Q: The target is the bacterial peptidase M15A, with this sequence: MFGFGKLDWSDYPNFSADEFACSHCGKNKIKKELLDKLQELRTYLDFSFVISSGYRCSEHPAEIKKNTSGTHTQGIAVDILCRGDKAYKIITNAGDYGFTGIGVKQKGNDRFIHLDIASLSNGKVRPTVWSY

The starting nanobody, numbered sequentially along its chain, is: QVQLQESGGGLVQAGGSLRLSCAASGSDVEFSMITWYRQAPGKQREWVATMRPGGTIYYASSVEGRFTLSRDNAKNTVYLQMNSLKPEDTAVYYCNLKNENGNYWGQGTQVTVSS

Predicted complex (target, then binder):
């Protein structure tokens, strides 16, 4: 009926497809449901989200040792480079926008927040927060 | 404002070596995620290598073992050492920097590997 399998990126004024492409294979299999929720959160918080990772293929170095398909491989996760008040605002608001997994890396030089929308249907027990 | 200047490209025979430089101003490479991409004419941009702010490095399988990413914090510069070059490495090479404030691109440097 309509363009199944393709996203209309004009629906996401604060994001472009390239930001979510796998750095290993170049493909972008990020899900519409993730982008919809991410855009709503970004609009509410009203500061730029710098995406360091979106979709990751199963051969991505960060994914290759996992026993089960990760949320990035399923196209339902994003890592946002942030610290300080930006990280705080993301963490404290993400649940209200439908994010169910929150991974926190807020020490050292490489600081980011992981957000995902996983559930048991994705092989993940949610909601949850973890630290790296 | 962050600016990136790539250099070090050129013409080289297959089997040769080149070192690309990505010099940054307006942001410290030490605290940034640095990625090299390449694009041959008429092809999609291809990921080459990434250094995360913490120093972890990933390479595309097509270049692993031949290319080495390194960083000189005093010069605020990232290097891509390219050894055992092949004609299929011919492309414009782009440096990309991400930090918490934005996503920045250089203008690219041409690498041409002749057989």
């Amino acid at each position: 009926m309509f363009g199944f399998g393709k996203l209309d990126w004009s629906d996401y004024p604060n994001f472009s497809a390239d930001e979510f492409a796998c750095s290993h294979c170049g493909k972008n299999k990020i899900k519409k449901e993730l982008l919809d929720k991410l855009q709503e959160l970004r609009t509410y918080l009203d500061f730029s989200f710098v995406i360091s990772s979106g979709y990751r293929c199963s051969e991505h170095p960060a994914e290759i040792k996992k026993n089960t398909s990760g949320t990035h491989t399923q196209g339902i996760a994003v890592d946002i480079l942030c610290r300080g008040d930006k990280a705080y605002k993301i963490i404290t608001n993400a649940g209200d926008y439908g994010f169910t997994g929150i991974g926190v890396k807020q020490k050292g030089n490489d600081r980011f927040i992981h957000l995902d929308i996983a559930s048991l249907s994705n092989g993940k027990v949610r909601p949850t927060v973890w630290s790296y | 404002q962050v600016q990136l200047q790539e250099s070090g490209g050129g013409l080289v025979q297959a089997g040769g070596s080149l070192r690309l430089s990505c010099a940054a101003s307006g942001s410290d490479v030490e605290f940034s995620m640095i990625t090299w991409y390449r694009q041959a004419p008429g092809k999609q941009r291809e990921w080459v290598a990434t250094m995360r702010p913490g120093g972890t490095i990933y390479y595309a399988s097509s270049v692993e073992g031949r290319f080495t990413l390194s960083r000189d914090n005093a010069k605020n510069t990232v290097y891509l050492q390219m050894n055992s070059l092949k004609p299929e490495d011919t492309a414009v090479y782009y440096c990309n920097l991400k930090n918490e404030n934005g996503n920045y691109w250089g203008q690219g440097t041409q690498v041409t590997v002749s057989s």

A: Every structure and every effect on binding discussed here comes from a computer prediction, not a measurement.

Q: What happens with P53R and G54H in the binder's CDR2, plus E100Y in CDR3?

A: This variant is predicted to bind far more weakly. Y100 trades a salt bridge with the target's R83 for broader contact with L81, C82, R83 and R111. R53 reaches L81 and hydrogen-bonds to the backbone of N109, while H54 only grazes D110. The binder shifts, and no single replacement can be blamed. The starting design remains the template, the best so far, on which each variant is built.

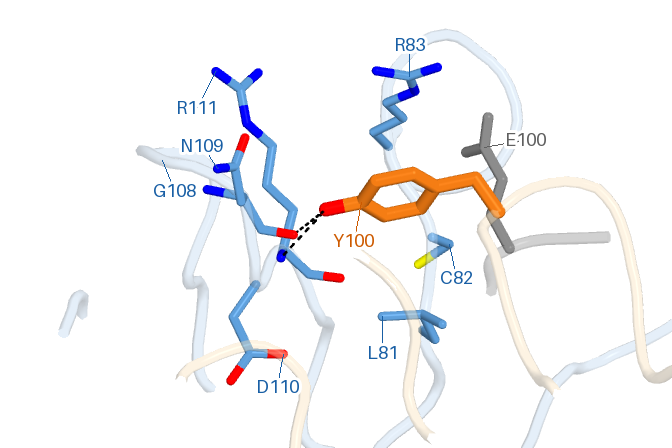
E100Y near the target's L81, C82, R83 and R111, with the old side chain gray, the new one orange and target residues blue. Throughout, dashed lines are the polar contacts of just the one model drawn; only those that persist from model to model count as bonds in the text.

Q: What about R52Y in CDR2 with N99V in CDR3?

A: Computed binding goes down sharply. The binder's R52 forms a salt bridge with the target's D110, which tyrosine gives up for a hydrogen bond to the backbone of the target's S52. The bridge from binder E100 to target R83 also disappears, while position 99 stays marginal. Lost charge pairing is a plausible cause, though the replacements are not separated.

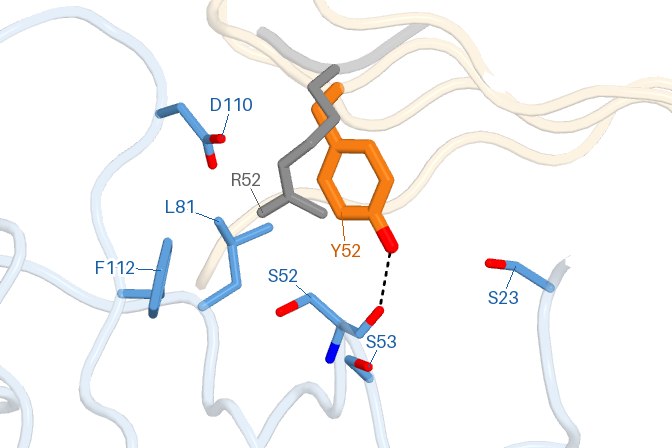
R52Y with the target's S52, S53 and D110.

Q: And P53D alone?

A: It is expected to be a much weaker binder. Like proline, aspartate lies against the target's N109 and D110, and it adds a hydrogen bond to the D110 backbone. But it also brings two negative charges together, and their repulsion probably outweighs that bond.

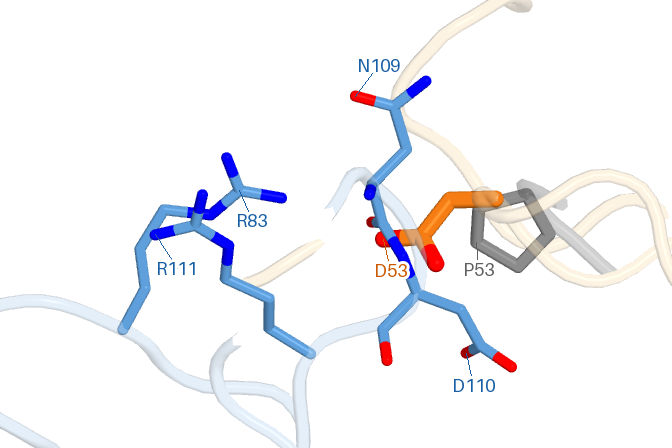
P53D beside the target's N109 and D110.

Q: What does K98R in CDR3 do?

A: The variant is predicted to bind more tightly and becomes the template. Arginine keeps lysine's contact with the target's V50 and its hydrogen bond to the I51 backbone, and also reaches E19. Its longer, still positive side chain may suit that acidic neighbor. Elsewhere, the binder's R52 gains hydrogen bonds to the target's S52, and binder Y58 meets H60.

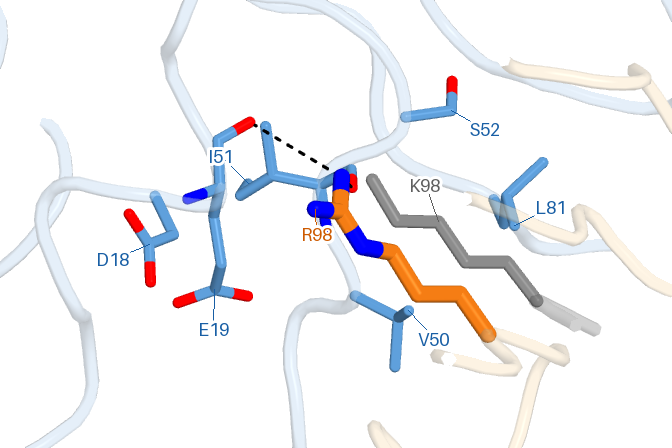
K98R with the target's E19, V50 and I51.

Q: How does F31Y in CDR1 fare?

A: Computed binding is essentially unchanged, so the template stays. Both rings rest against the target's N109, and the added hydroxyl finds no new partner.

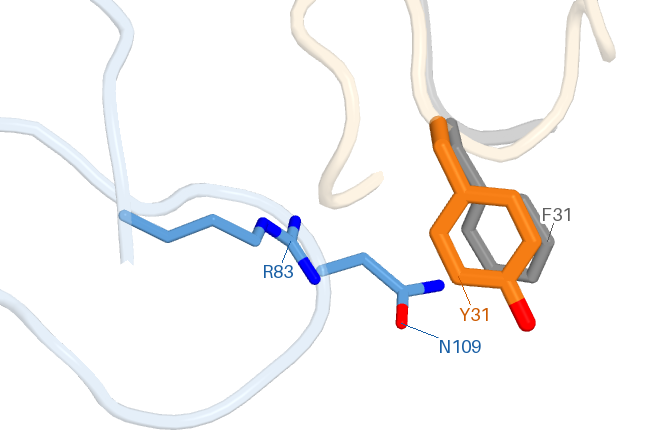
F31Y with the target's R83 and N109.

Q: What about P53L?

A: This is expected to be a weaker binder. Leucine keeps proline's contacts with the target's N109 and D110 and extends to L81, while binder N103 gains a hydrogen bond to E19. These contacts don't explain the decline, though proline's rigidity may help the loop.

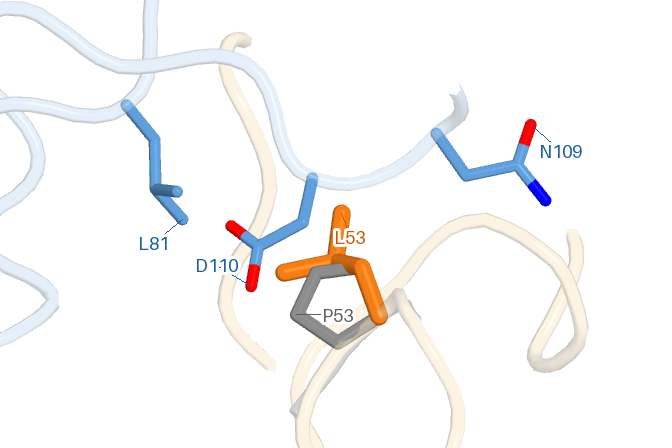
P53L among the target's L81, N109 and D110.

Q: And F31N?

A: Predicted binding stays about level, and the template is kept. The smaller asparagine only brushes the target's N109, which suggests that the ring's contact there contributes little.

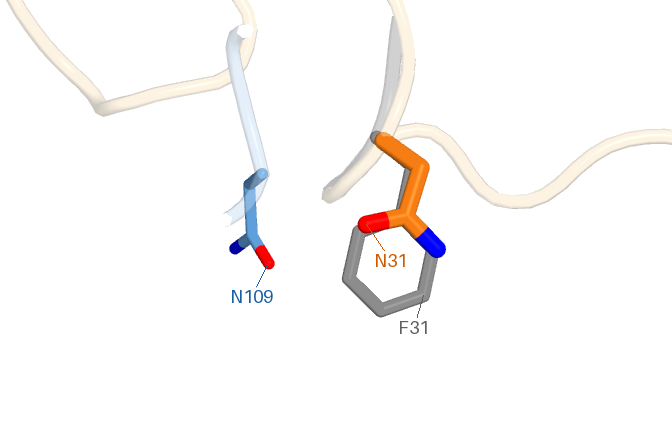
F31N next to the target's N109.

Q: What comes of Y59D in CDR2 with N99I?

A: Computed binding goes down. Before and after, position 59 hardly reaches the target's H24, and position 99 only skims V50 and L81. The contacts offer no explanation, and either replacement could be responsible.

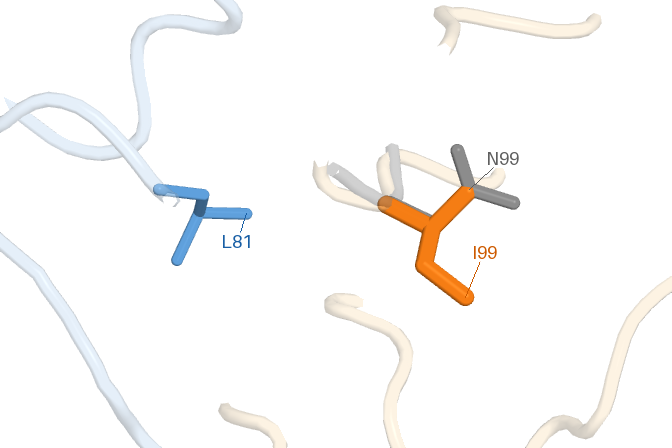
N99I near the target's L81.

Q: What if F31Y and P53L are combined with E100F?

A: The combination is predicted to bind more tightly, and all three replacements enter the template. F100 gives up the salt bridge with the target's R83 but lies against L81, C82, R83 and R111. An aromatic ring suits leucine and the flat faces of arginines. Y31 still meets N109, and L53 adds L81. Since F31Y alone is neutral and P53L alone unfavorable, E100F is the likeliest contributor, but it may depend on its partners.

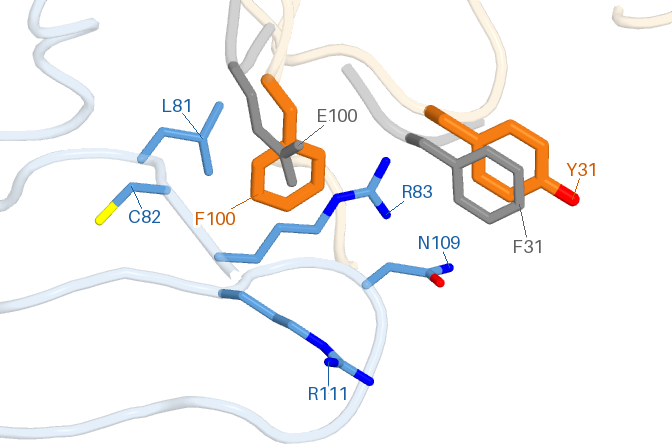
E100F and F31Y with the target's L81, C82, R83, N109 and R111.

Q: How about Y31I with R98L?

A: Computed binding falls steeply. I31 loses touch with the target's N109, and L98 contacts V50 and S52 but cannot hydrogen-bond to the I51 backbone as arginine does. The binder shifts, and its framework residues Y37 and R45 lose their hold on the target's D18. Given the tolerance already seen at 31, R98L is the stronger suspect.

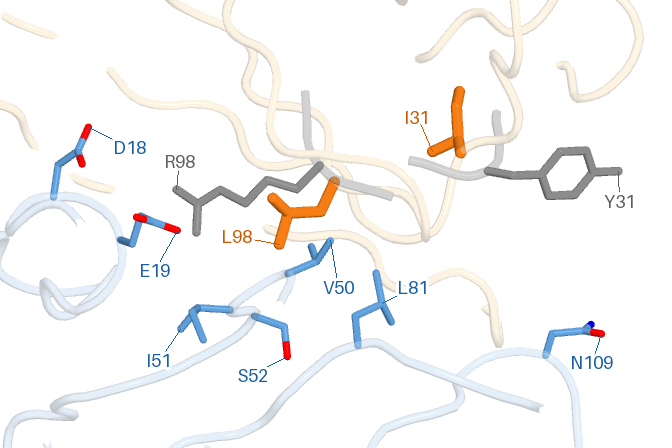
R98L and Y31I with the target's D18, V50, I51, S52 and N109.

Q: What does L53R do by itself?

A: It is predicted to bind far more weakly. Arginine still touches the target's L81 and D110, and replaces leucine's snug contact with N109 by a hydrogen bond to its backbone. Despite the nearby acid, no salt bridge forms. With aspartate also unfavorable here, the site seems to prefer an uncharged side chain.

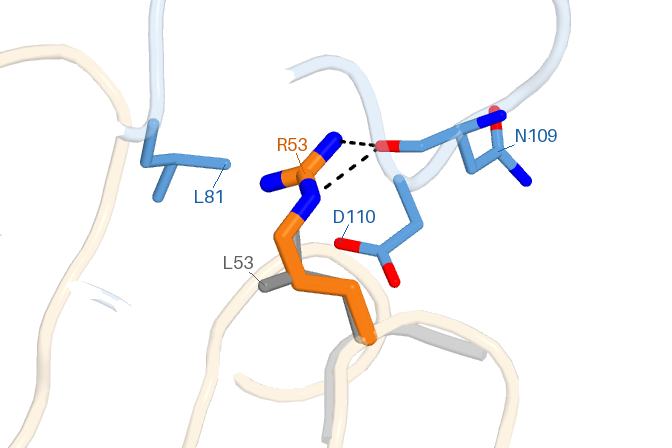
L53R among the target's L81, N109 and D110.

Q: And R98I alone?

A: The variant is expected to be a much weaker binder. Isoleucine only grazes the target's V50, I51 and L81, and the hydrogen bond to I51 is gone. Again the binder shifts, and its Y37 and R45 let go of D18. A long hydrogen-bond donor at 98 appears to help seat the neighboring framework as well.

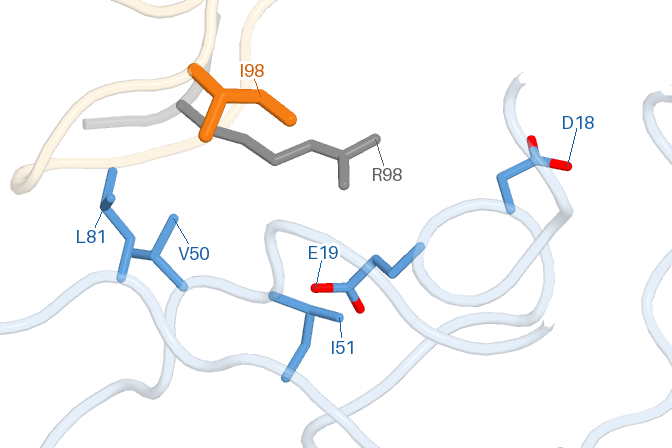
R98I with the target's D18, V50, I51 and L81.

Q: What about N99K?

A: Computed binding goes down. Lysine, like asparagine, makes only glancing contact with the target's V50 and L81, so the interface gives no clear reason. Every variant that changes this asparagine has fared worse, perhaps because it helps shape CDR3, although only this one isolates the position.

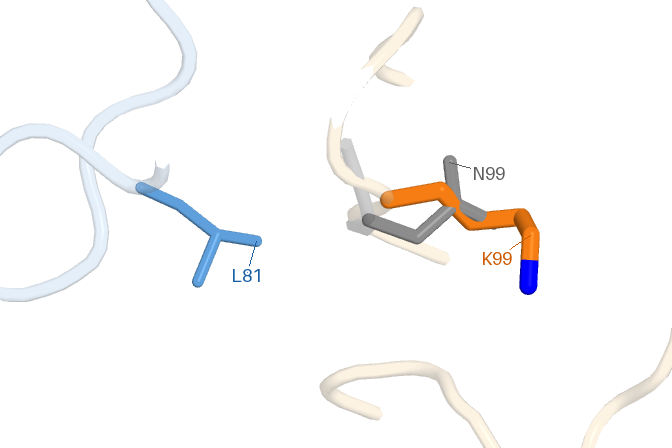
N99K near the target's L81.

Q: How does R98E fare?

A: It is predicted to bind far more weakly, and the binder has no reliable placement from which to read contacts. Glutamate cannot donate arginine's hydrogen bond to the target's I51 backbone, and it would put a negative charge near D18 and E19. Both could contribute.

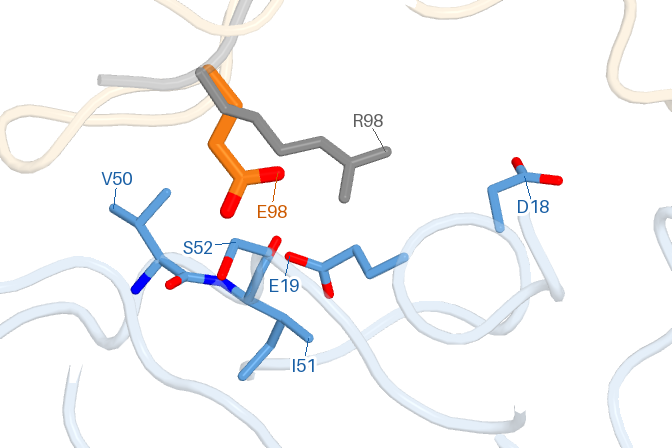
R98E laid onto the template's pose, with the target's D18, E19, V50 and I51.

Q: What happens with L53P and F100D?

A: This is expected to be a weaker binder. Proline gives up contact with the target's L81. D100 restores a salt bridge to R83, and its backbone hydrogen-bonds to K86, but the ring's contacts with L81, C82 and R111 vanish. Since proline outperforms leucine in the earlier comparison, the result suggests that broad aromatic contact at 100 is worth more than charge pairing.

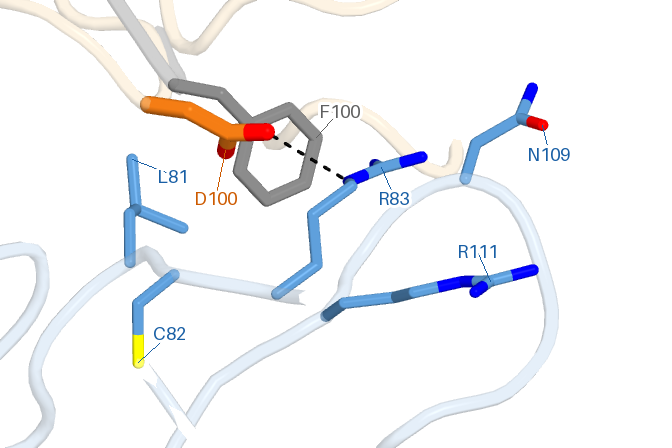
F100D with the target's L81, C82, R83 and R111.

Q: And Y31T, R52Q and Y59L together?

A: The variant is predicted to bind more weakly. Q52 loses arginine's salt bridge with the target's D110 and its hydrogen bond to the backbone of the target's S52, and merely brushes S23. T31 and the binder's L53 both lose N109, while position 59 stays peripheral. The loss of R52 is again a plausible cause, but it is not isolated.

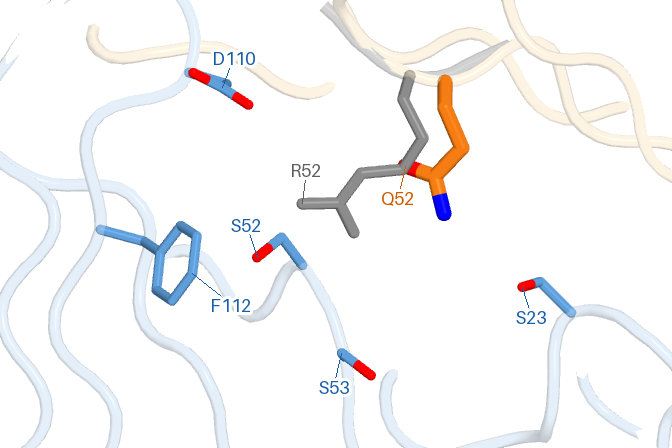
R52Q with the target's S23, S52 and D110.

Q: What about T56I in CDR2 with N103Q in CDR3?

A: Computed binding goes up, and both replacements join the template. Glutamine, one carbon longer, settles against the target's E19, which asparagine hardly reaches. Neither residue at 56 makes lasting contact with the target. The binder's R52 also gains a hydrogen bond to the target's S52, and the F100 backbone gains one to K86. Q103 offers the more direct explanation, but I56 could act indirectly.

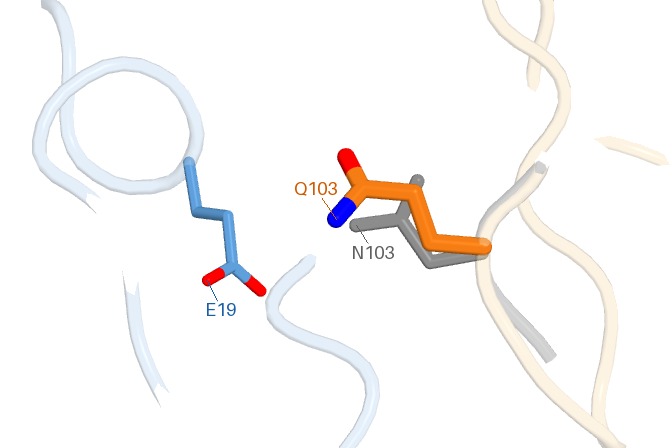
N103Q beside the target's E19.

Q: What does R98I do on this template?

A: It is again expected to be a much weaker binder. Isoleucine loses the hydrogen bond to the target's I51 and only skims V50. The binder's Y37 also loses D18, and its W47 loses G26 while gaining P61. The newer replacements do not make up for the missing arginine.

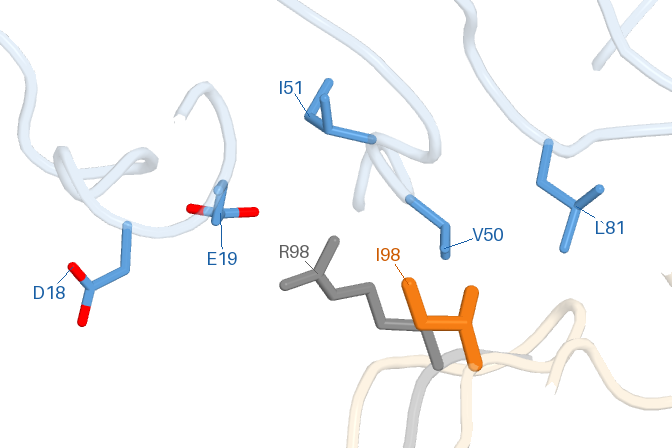
R98I with the target's D18, E19, V50 and I51.

Q: Which design is best overall?

A: It is the template carrying F31Y, P53L, T56I, K98R, E100F and N103Q. It is predicted to bind far more tightly than the starting design, with a confidently modelled interface.

Its sequence is: QVQLQESGGGLVQAGGSLRLSCAASGSDVEYSMITWYRQAPGKQREWVATMRLGGIIYYASSVEGRFTLSRDNAKNTVYLQMNSLKPEDTAVYYCNLRNFNGQYWGQGTQVTVSS

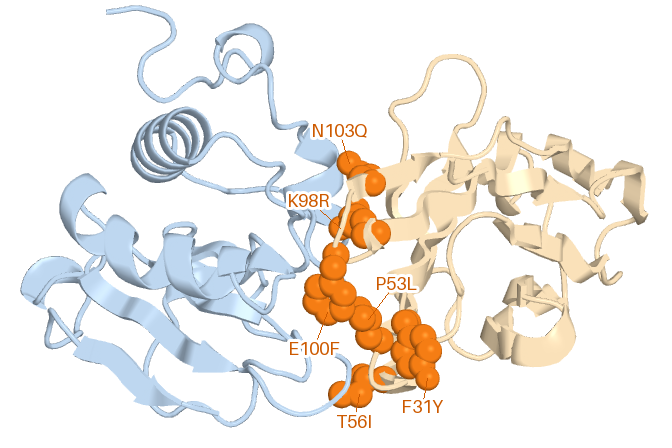
The whole final complex, with the target pale blue, the binder pale orange and side chains that differ from the start as orange spheres.

Q: What does this target want from a binder?

A: The predictions most clearly favor a long, positive hydrogen-bond donor at binder position 98, with arginine ahead of lysine, lying against the target's V50 and bonding to the I51 backbone. They also favor R52 pairing with the target's D110, and phenylalanine at 100 covering L81, C82, R83 and R111, though both conclusions rest on combined replacements. Position 53 does best with proline or leucine beside N109 and D110. Q103 against E19 appears helpful alongside I56, while position 31 is tolerant.

Around these, the binder's Y37 and R45 hold the target's D18, W47 and Y58 cover the patch around S23, H24, H60 and P61, and M33 meets the target's S52. None of these binder residues is varied, so their roles are inferred from contacts alone.

The predictions argue against aliphatic or acidic residues at 98, either charge at 53, and replacing R52 or N99. They also caution that an extra contact or hydrogen bond does not by itself make a better design.